# Reshaping a minibinder against flavodoxin

The surface our binder covered was a largely hydrophobic helix on an alphaproteobacterial flavodoxin, together with the loops beside it. The binder was a helical protein of 87 residues.

Target sequence: MTKVLVVYYSRTGHTRQIAEAIASACGGDLEAILEPRSRMGVFGFIRSVIESLWESVAEIAPSKKSPGDYDLVILGTPVWAGNMSSPMRAYIRRYRERLPRVAFFCSLIGANPDKALPKMAAACGKDAAATLEVRESELQAGAHTAKISDFLKSIEL

Starting binder: FEELLRRKLRKEGFSEAEIDEFVRRFKEGAESDEKTAEFGRYLLRLYARTGSTVVRLAIGLFEAALKDPDGEPQPPLDEFLEGLENV

Predicted structure:
Amino acid sequence: MTKVLVVYYSRTGHTRQIAEAIASACGGDLEAILEPRSRMGVFGFIRSVIESLWESVAEIAPSKKSPGDYDLVILGTPVWAGNMSSPMRAYIRRYRERLPRVAFFCSLIGANPDKALPKMAAACGKDAAATLEVRESELQAGAHTAKISDFLKSIEL
Amino acid sequence: FEELLRRKLRKEGFSEAEIDEFVRRFKEGAESDEKTAEFGRYLLRLYARTGSTVVRLAIGLFEAALKDPDGEPQPPLDEFLEGLENV
Repeated sequence: MTKVLVVYYSRTGHTRQIAEAIASACGGDLEAILEPRSRMGVFGFIRSVIESLWESVAEIAPSKKSPGDYDLVILGTPVWAGNMSSPMRAYIRRYRERLPRVAFFCSLIGANPDKALPKMAAACGKDAAATLEVRESELQAGAHTAKISDFLKSIEL
Repeated sequence: FEELLRRKLRKEGFSEAEIDEFVRRFKEGAESDEKTAEFGRYLLRLYARTGSTVVRLAIGLFEAALKDPDGEPQPPLDEFLEGLENV
């Protein structure tokens, strides 16, 4: 049985919903990337904007689950200004050496082509086994369930 | 992004010293709540003095944050970047 960890960062809950659905569908463990400094409110909003524009690395709490204990780690992030979130960038930088096989997902608002997934692959130093994009409209309509099923099938889960 | 921002500020006639200050304050705005607030006040003073479109666009990010502080930053970011390209 493939041991799967789903690691995600979520500010507004959209990415968390997708992560929870993936973990439920594949029987994987979940890990939220936590920050010691709150990212909510007016100041957190502006910080998110600035860090996305400059591709900054956030301060994150140590993970509770070691990615090296798993056969596959699925990494999930919102896309801001065509980038992964700064907490996800921090997670990848911190744990890169212990990542097994990886797959990626992201949550999107807007129409721009997404460069976040290739940037995640570069940061990990390896190609993803599969990628998944879920738009907010798809999440609200429930269309993400079928997309998650296809995503998991493509990585034999 | 930073190079695009500098280019647009230069197009609006800001001196290199003014551009350096704007970029520094913008980037530093992520470091702490105090720095965020300082950047907001700086933008208001600078807009009052200059009427800059780039400065007005940056103020728009704060307006969006005030309207929906726990909301998604991507739509205001899209609007800001689109506006900046059009300067």

The target helix presented V42, F43, F45, I46, V49, I50, L53 and W54, while its neighboring loops offered R11, R37, W80 and I109. Every structure and binding outcome here came from computation, and none was measured. Each step mutated the binder and was compared with the best design so far, which we will call the baseline.

## D68Y and E72A

We began in a binder loop, where D68 grazed the target's F45 and E72 hydrogen-bonded to its T12 and H14 while resting on I109. With D68Y and E72A applied, predicted binding was reduced. Tyrosine added no contact, and alanine only brushed F45 and I109, so the lost hydrogen bonds were a plausible cause.

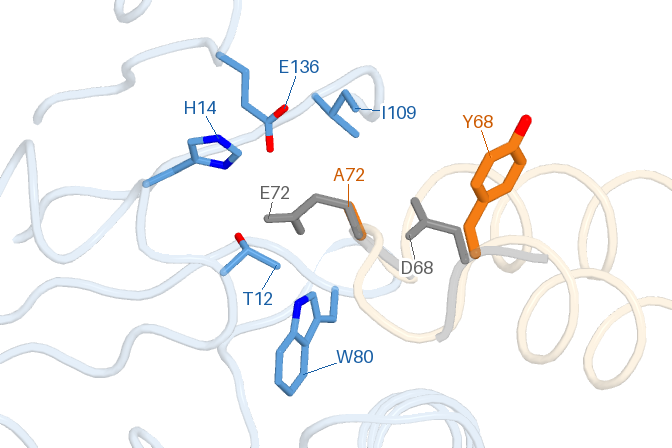
E72A and D68Y are shown near target T12, H14, W80 and I109, with old side chains gray, new ones orange and target residues blue. Dashes in these pictures mark polar contacts in a single prediction; the text follows the consensus of the predictions, so the two can differ.

## D70M and P76V

The binder's D70 lay against target M40 and hydrogen-bonded to the backbone of G41, while its P76 covered F45. Versus the baseline, D70M with P76V was predicted to bind worse. Both replacements kept their packing, but methionine lost the hydrogen bond. Binder A64 also left F45, and a new contact from binder F80 to L53 apparently did not compensate.

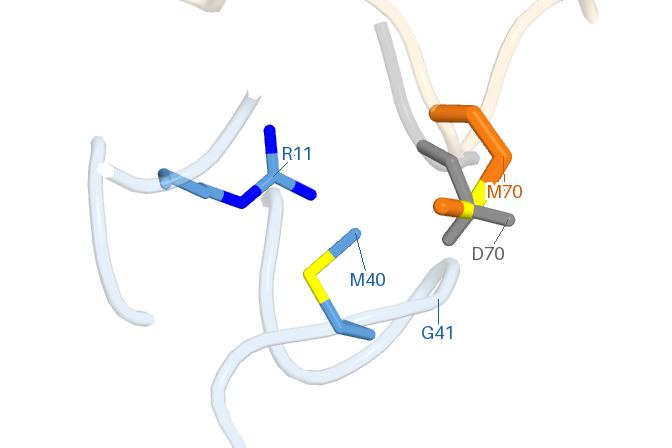
D70M is shown with target R11, M40 and G41.

## F26Y and G29H

In the binder's second helix, F26 sat against target I50, L53 and W54, and G29 just reached I50. Modelled binding after F26Y and G29H was far weaker, and no reliable complex emerged. A hydroxyl in a greasy patch, or a ring where glycine had been, could have disrupted the fit.

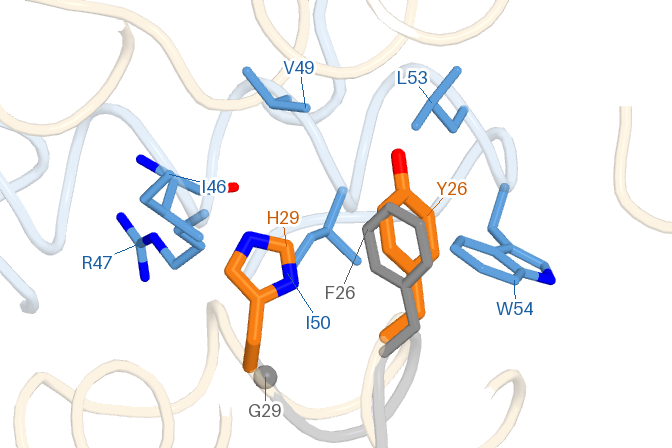
F26Y and G29H are overlaid on the earlier design's pose, near target I50, L53 and W54.

## V23A and A65R

Binder V23 skimmed the target's W54, while A65 nestled among V42, F45 and I46. In simulations, the V23A and A65R variant was predicted to bind far less favorably than the baseline. Its placement was uncertain, but a long, charged arginine seemed poorly suited to that snug hydrophobic site.

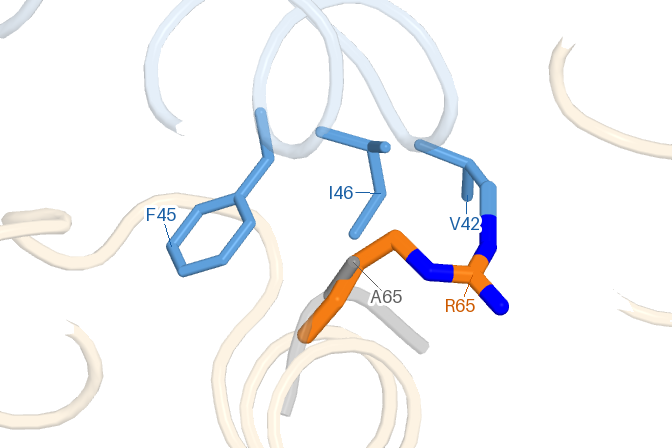
A65R is shown with target V42, F45 and I46.

## F26V and A37K

This step returned to binder F26, on target I50, L53 and W54, and included binder A37, at the fringe of F43. Following F26V and A37K, predicted binding was essentially unaltered. Valine kept I50 and W54, and lysine leaned on F43, while binder L61 and A64 lost their packing. Gains and losses may have cancelled, and the baseline stayed.

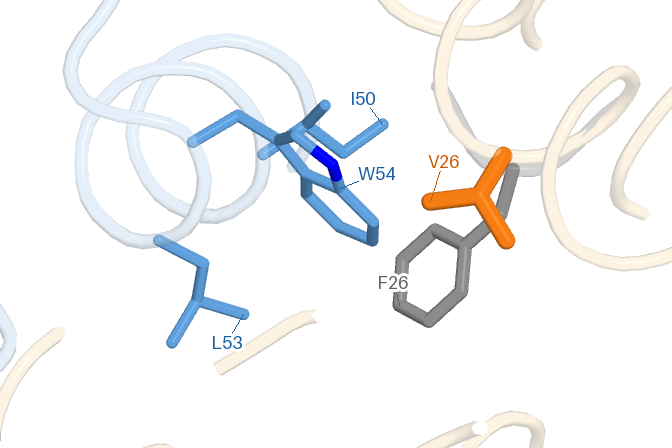
F26V is shown with target I50, L53 and W54.

## L61M and A65M

In the binder's fourth helix, L61 touched target V49, and A65 faced V42, F45 and I46. With L61M and A65M applied, computed binding was greatly reduced, leaving no trustworthy pose. Methionine is uncharged, so size alone may have been a problem at position 65, although L61M could have contributed.

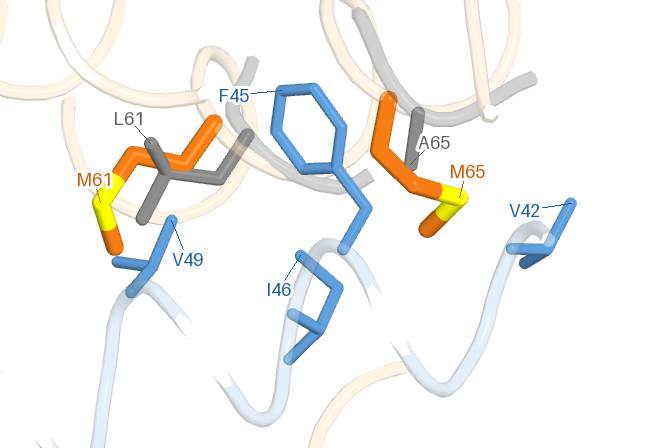
A65M and L61M are shown with target V42, F45, I46 and V49.

## A30M and P73E

Binder A30 packed against target R47 and I50, its backbone hydrogen-bonded to R37, while P73 lay against F45 and W80. Versus the baseline, A30M with P73E was predicted to bind far worse. Methionine shifted to I50, E51 and S56, giving up R37. Glutamate gained a salt bridge to R11 but left W80, and binder Q74 lost its bond to A81. Compact residues probably seated these helices better.

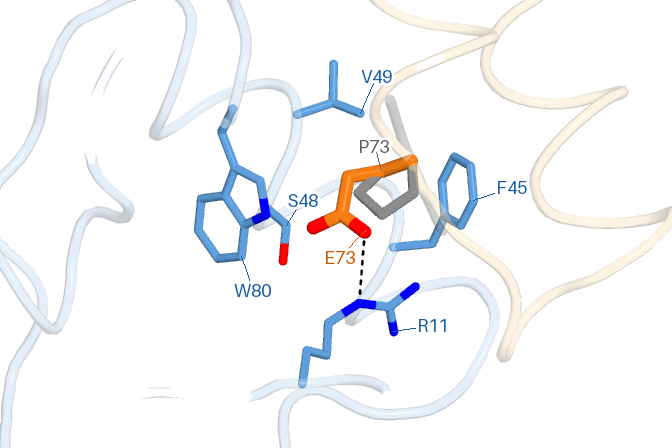
P73E is shown with target R11, F45, S48, V49 and W80.

## F26M and L66F

Binder F26 still covered target I50, L53 and W54, and L66 touched V42. Predicted binding after F26M and L66F was stronger, and this became the baseline. Methionine packed only against W54, while phenylalanine stayed on V42. The contacts did not explain the gain, and neither mutation could be credited alone.

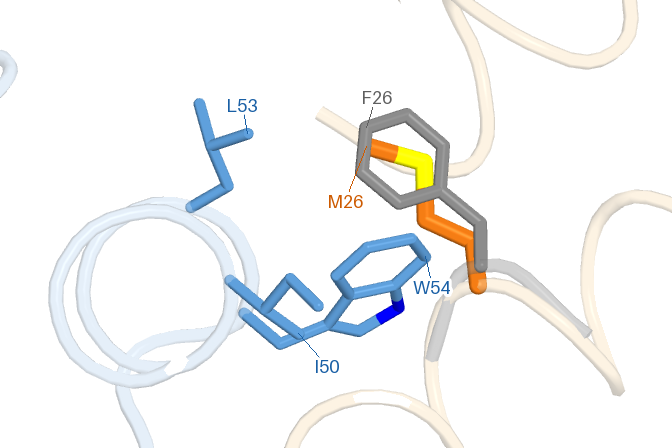
F26M is shown with target I50, L53 and W54.

## E2S, L61E and E72R

Binder E2 hydrogen-bonded to target W54, L61 rested on V49, and E72 bonded to T12 and H14. In the modelled complex, the E2S, L61E and E72R variant was predicted to bind far less favorably, with no dependable pose. Shortening one polar residue, putting charge against valine and reversing another charge were all possible causes.

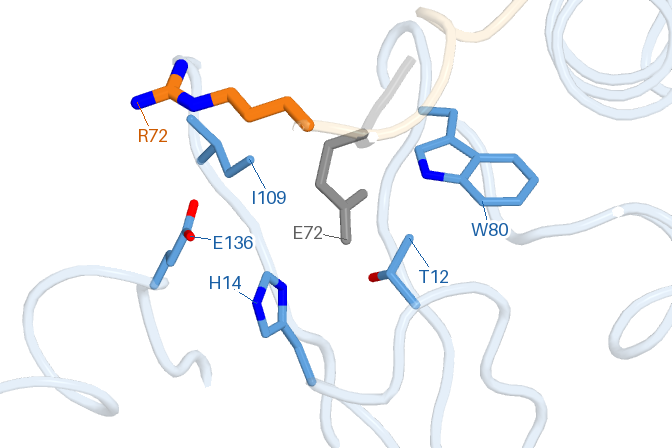
E72R is overlaid on the earlier design's pose, near target T12, H14, W80 and I109.

## E31D, F62L and D70N

The backbone of binder E31 bonded to target R37, F62 covered I46, and D70 engaged M40 and G41. Following E31D, F62L and D70N, modelled binding was reduced. All those contacts survived, leaving the decline unexplained, although a smaller hydrophobic surface or the lost charge might have mattered.

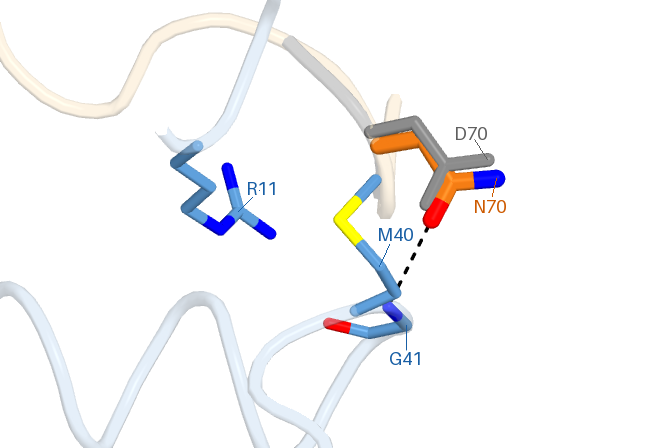
D70N is shown with target R11, M40 and G41.

## E72D and Q74E

Binder E72 bonded to target T12 and H14, while Q74 lay on W80 and bonded to the A81 backbone. With E72D and Q74E applied, predicted binding was enhanced, and both were carried forward. The shorter aspartate hydrogen-bonded to W80 instead and stayed against I109. Glutamate preserved glutamine's contacts, and binder D78 gained a bond to N112. This rearranged polar network probably suited the target's loops better.

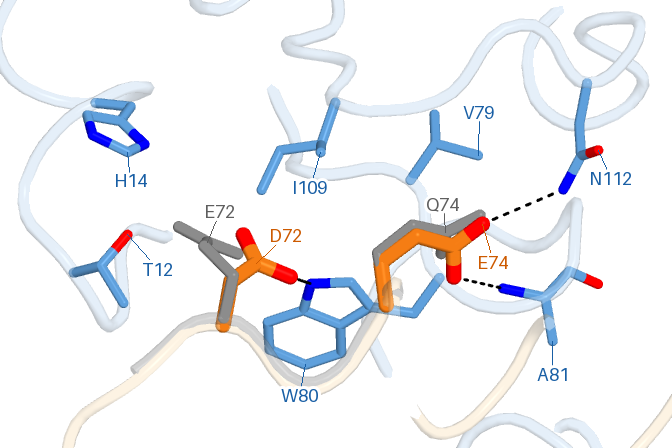
E72D and Q74E are shown with target T12, H14, W80, A81, I109 and N112.

## A17E, G29A and P75R

Binder A17 had no lasting target contact, and G29 and P75 only grazed the target's I50 and I109, respectively. Versus the baseline, A17E with G29A and P75R was predicted to bind better, so all three were kept. Arginine packed against I109, while positions 17 and 29 gained no contacts.

Nearby, binder M26 reached I50, and E74 traded W80 and A81 for L108 and the I109 backbone, while D78 released N112. Removing proline may have let that helix reseat, and alanine may have steadied the second helix.

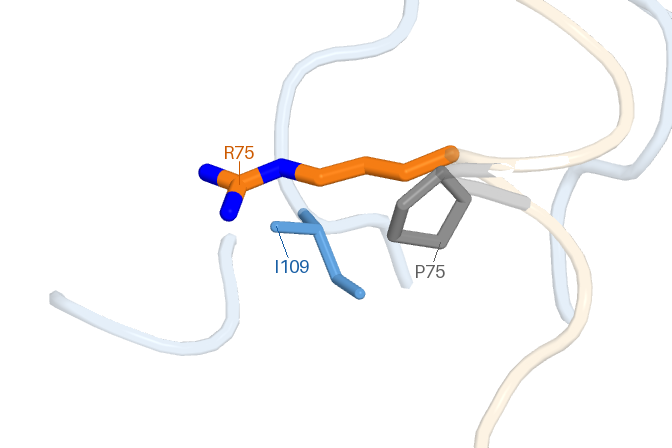
P75R is shown with target I109.

## F1Q, E2L and L61R

At the binder's tip, F1 covered target L53 and W54, and E2 bonded to W54. Farther along, L61 met V49. Computed binding after F1Q, E2L and L61R was far weaker, with no credible complex. Polar groups facing hydrophobic residues, and a leucine unable to make the hydrogen bond, were likely liabilities.

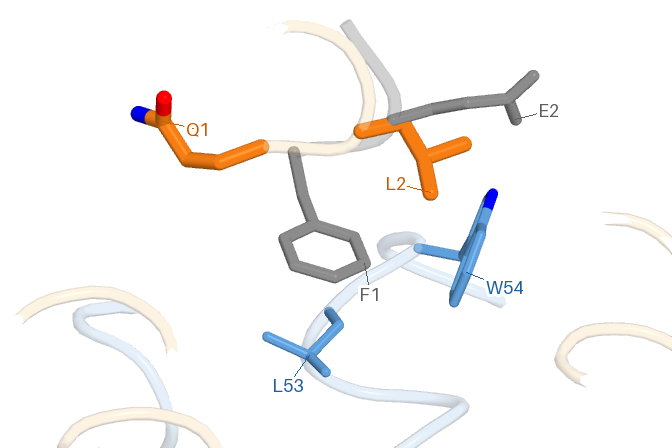
F1Q and E2L are overlaid on the earlier design's pose, beside target L53 and W54.

## F1L, K27I and F62Y

Binder F1 lay on target L53 and W54, K27 on W54, and F62 on I46. In simulations, the F1L, K27I and F62Y variant was predicted to bind less favorably than the baseline. Each replacement kept its partners, but binder E2 lost its hydrogen bond to W54, hinting that the fit around this tryptophan had been disturbed.

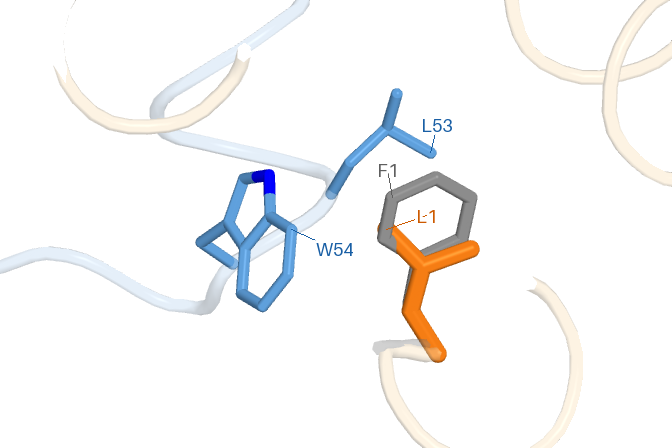
F1L is shown with target L53 and W54.

## A64V and R75I

Binder A64 touched target F45, and R75 lay along I109. Following A64V and R75I, predicted binding was about the same, and the baseline was retained. Both contacts persisted, suggesting that position 75 supplied nonpolar packing and did not need a charge.

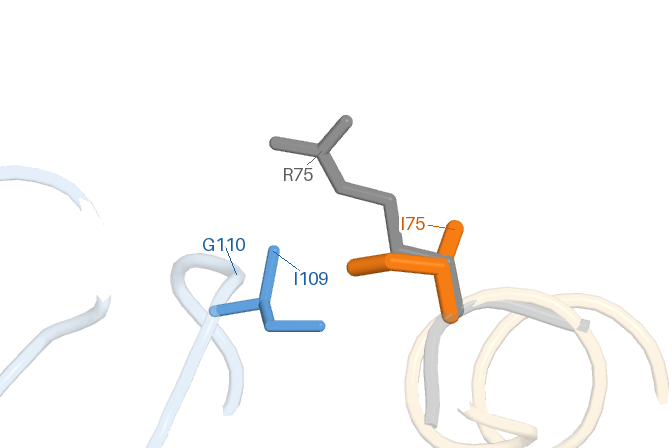
R75I is shown with target I109 and G110.

## E74I and D78Y

Binder E74 now hydrogen-bonded to the target backbone at I109, G110 and A111, while D78 skimmed A81 and A111. With E74I and D78Y applied, modelled binding was greatly reduced. Isoleucine moved to W80 and A81, and tyrosine packed against A81 and N112 and bonded to the G82 backbone. However, binder D72 and P73 left W80, and R75 left I109. Glutamate, well suited to backbone amides, had probably anchored this region.

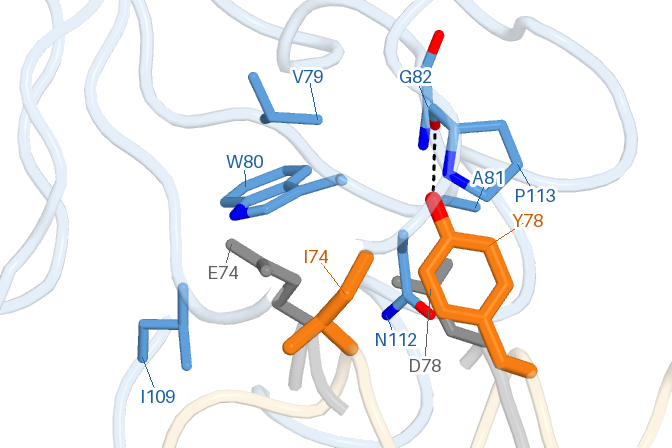
E74I and D78Y are shown with target W80, A81, G82, I109 and N112.

## A64L and A65G

Binder A64 rested on target F45, and A65 on V42, F45 and I46. Versus the baseline, A64L with A65G was predicted to bind worse. Both positions kept only glancing contact, although binder L77 gained S52. Glycine probably left a gap and loosened the helix, and leucine may have fitted poorly.

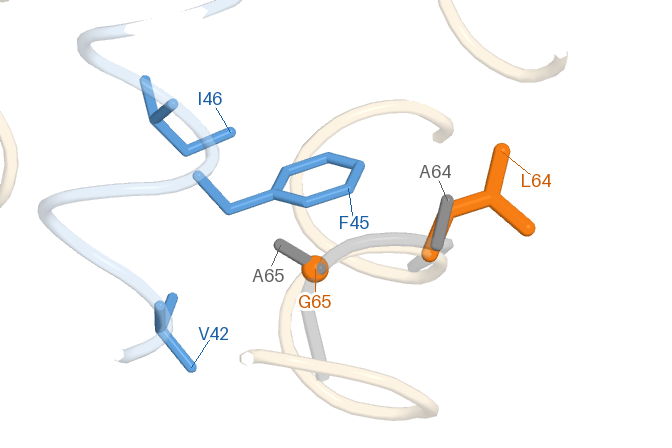
A65G and A64L are shown with target V42, F45 and I46.

## What this target wants from a binder

The best design carried A17E, F26M, G29A, L66F, E72D, Q74E and P75R. It was predicted to bind far better than the starting design, with a confidently modelled interface.

Final binder: FEELLRRKLRKEGFSEEEIDEFVRRMKEAAESDEKTAEFGRYLLRLYARTGSTVVRLAIGLFEAAFKDPDGDPERPLDEFLEGLENV

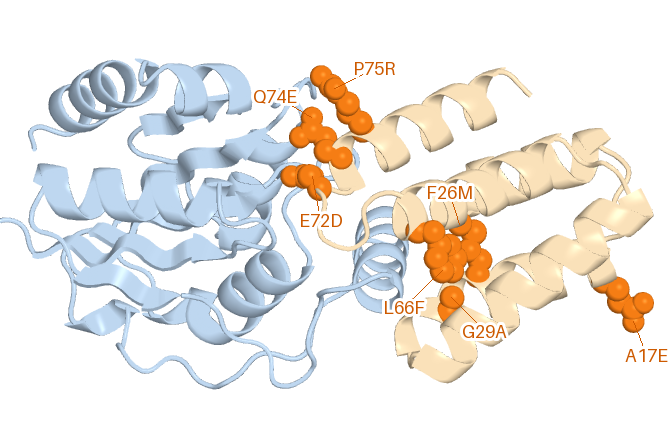
The final complex is shown with the target pale blue, the binder pale orange and side chains that differ from the start as orange spheres.

Since mutations always came in groups, each positional preference remained an inference. The predictions favored a close hydrophobic cover for the target helix, with binder F1 and M26 at W54, L61 at V49, F62 at I46 and F66 at V42. They favored compact residues at binder positions 30, 65 and 73, especially alanine at 65, where both larger and smaller replacements accompanied losses. Position 64 accepted alanine or valine, and position 75 accepted arginine or isoleucine against target I109.

Around that core, the predictions favored well-placed acidic residues on the binder: E2 at the target's W54, D33 at R37, D70 at the G41 backbone, D72 at W80, and E74 along the backbone from I109 to A111. They disfavored crowding the compact positions, placing charge against the target's V49, and trading these polar anchors for hydrophobic side chains.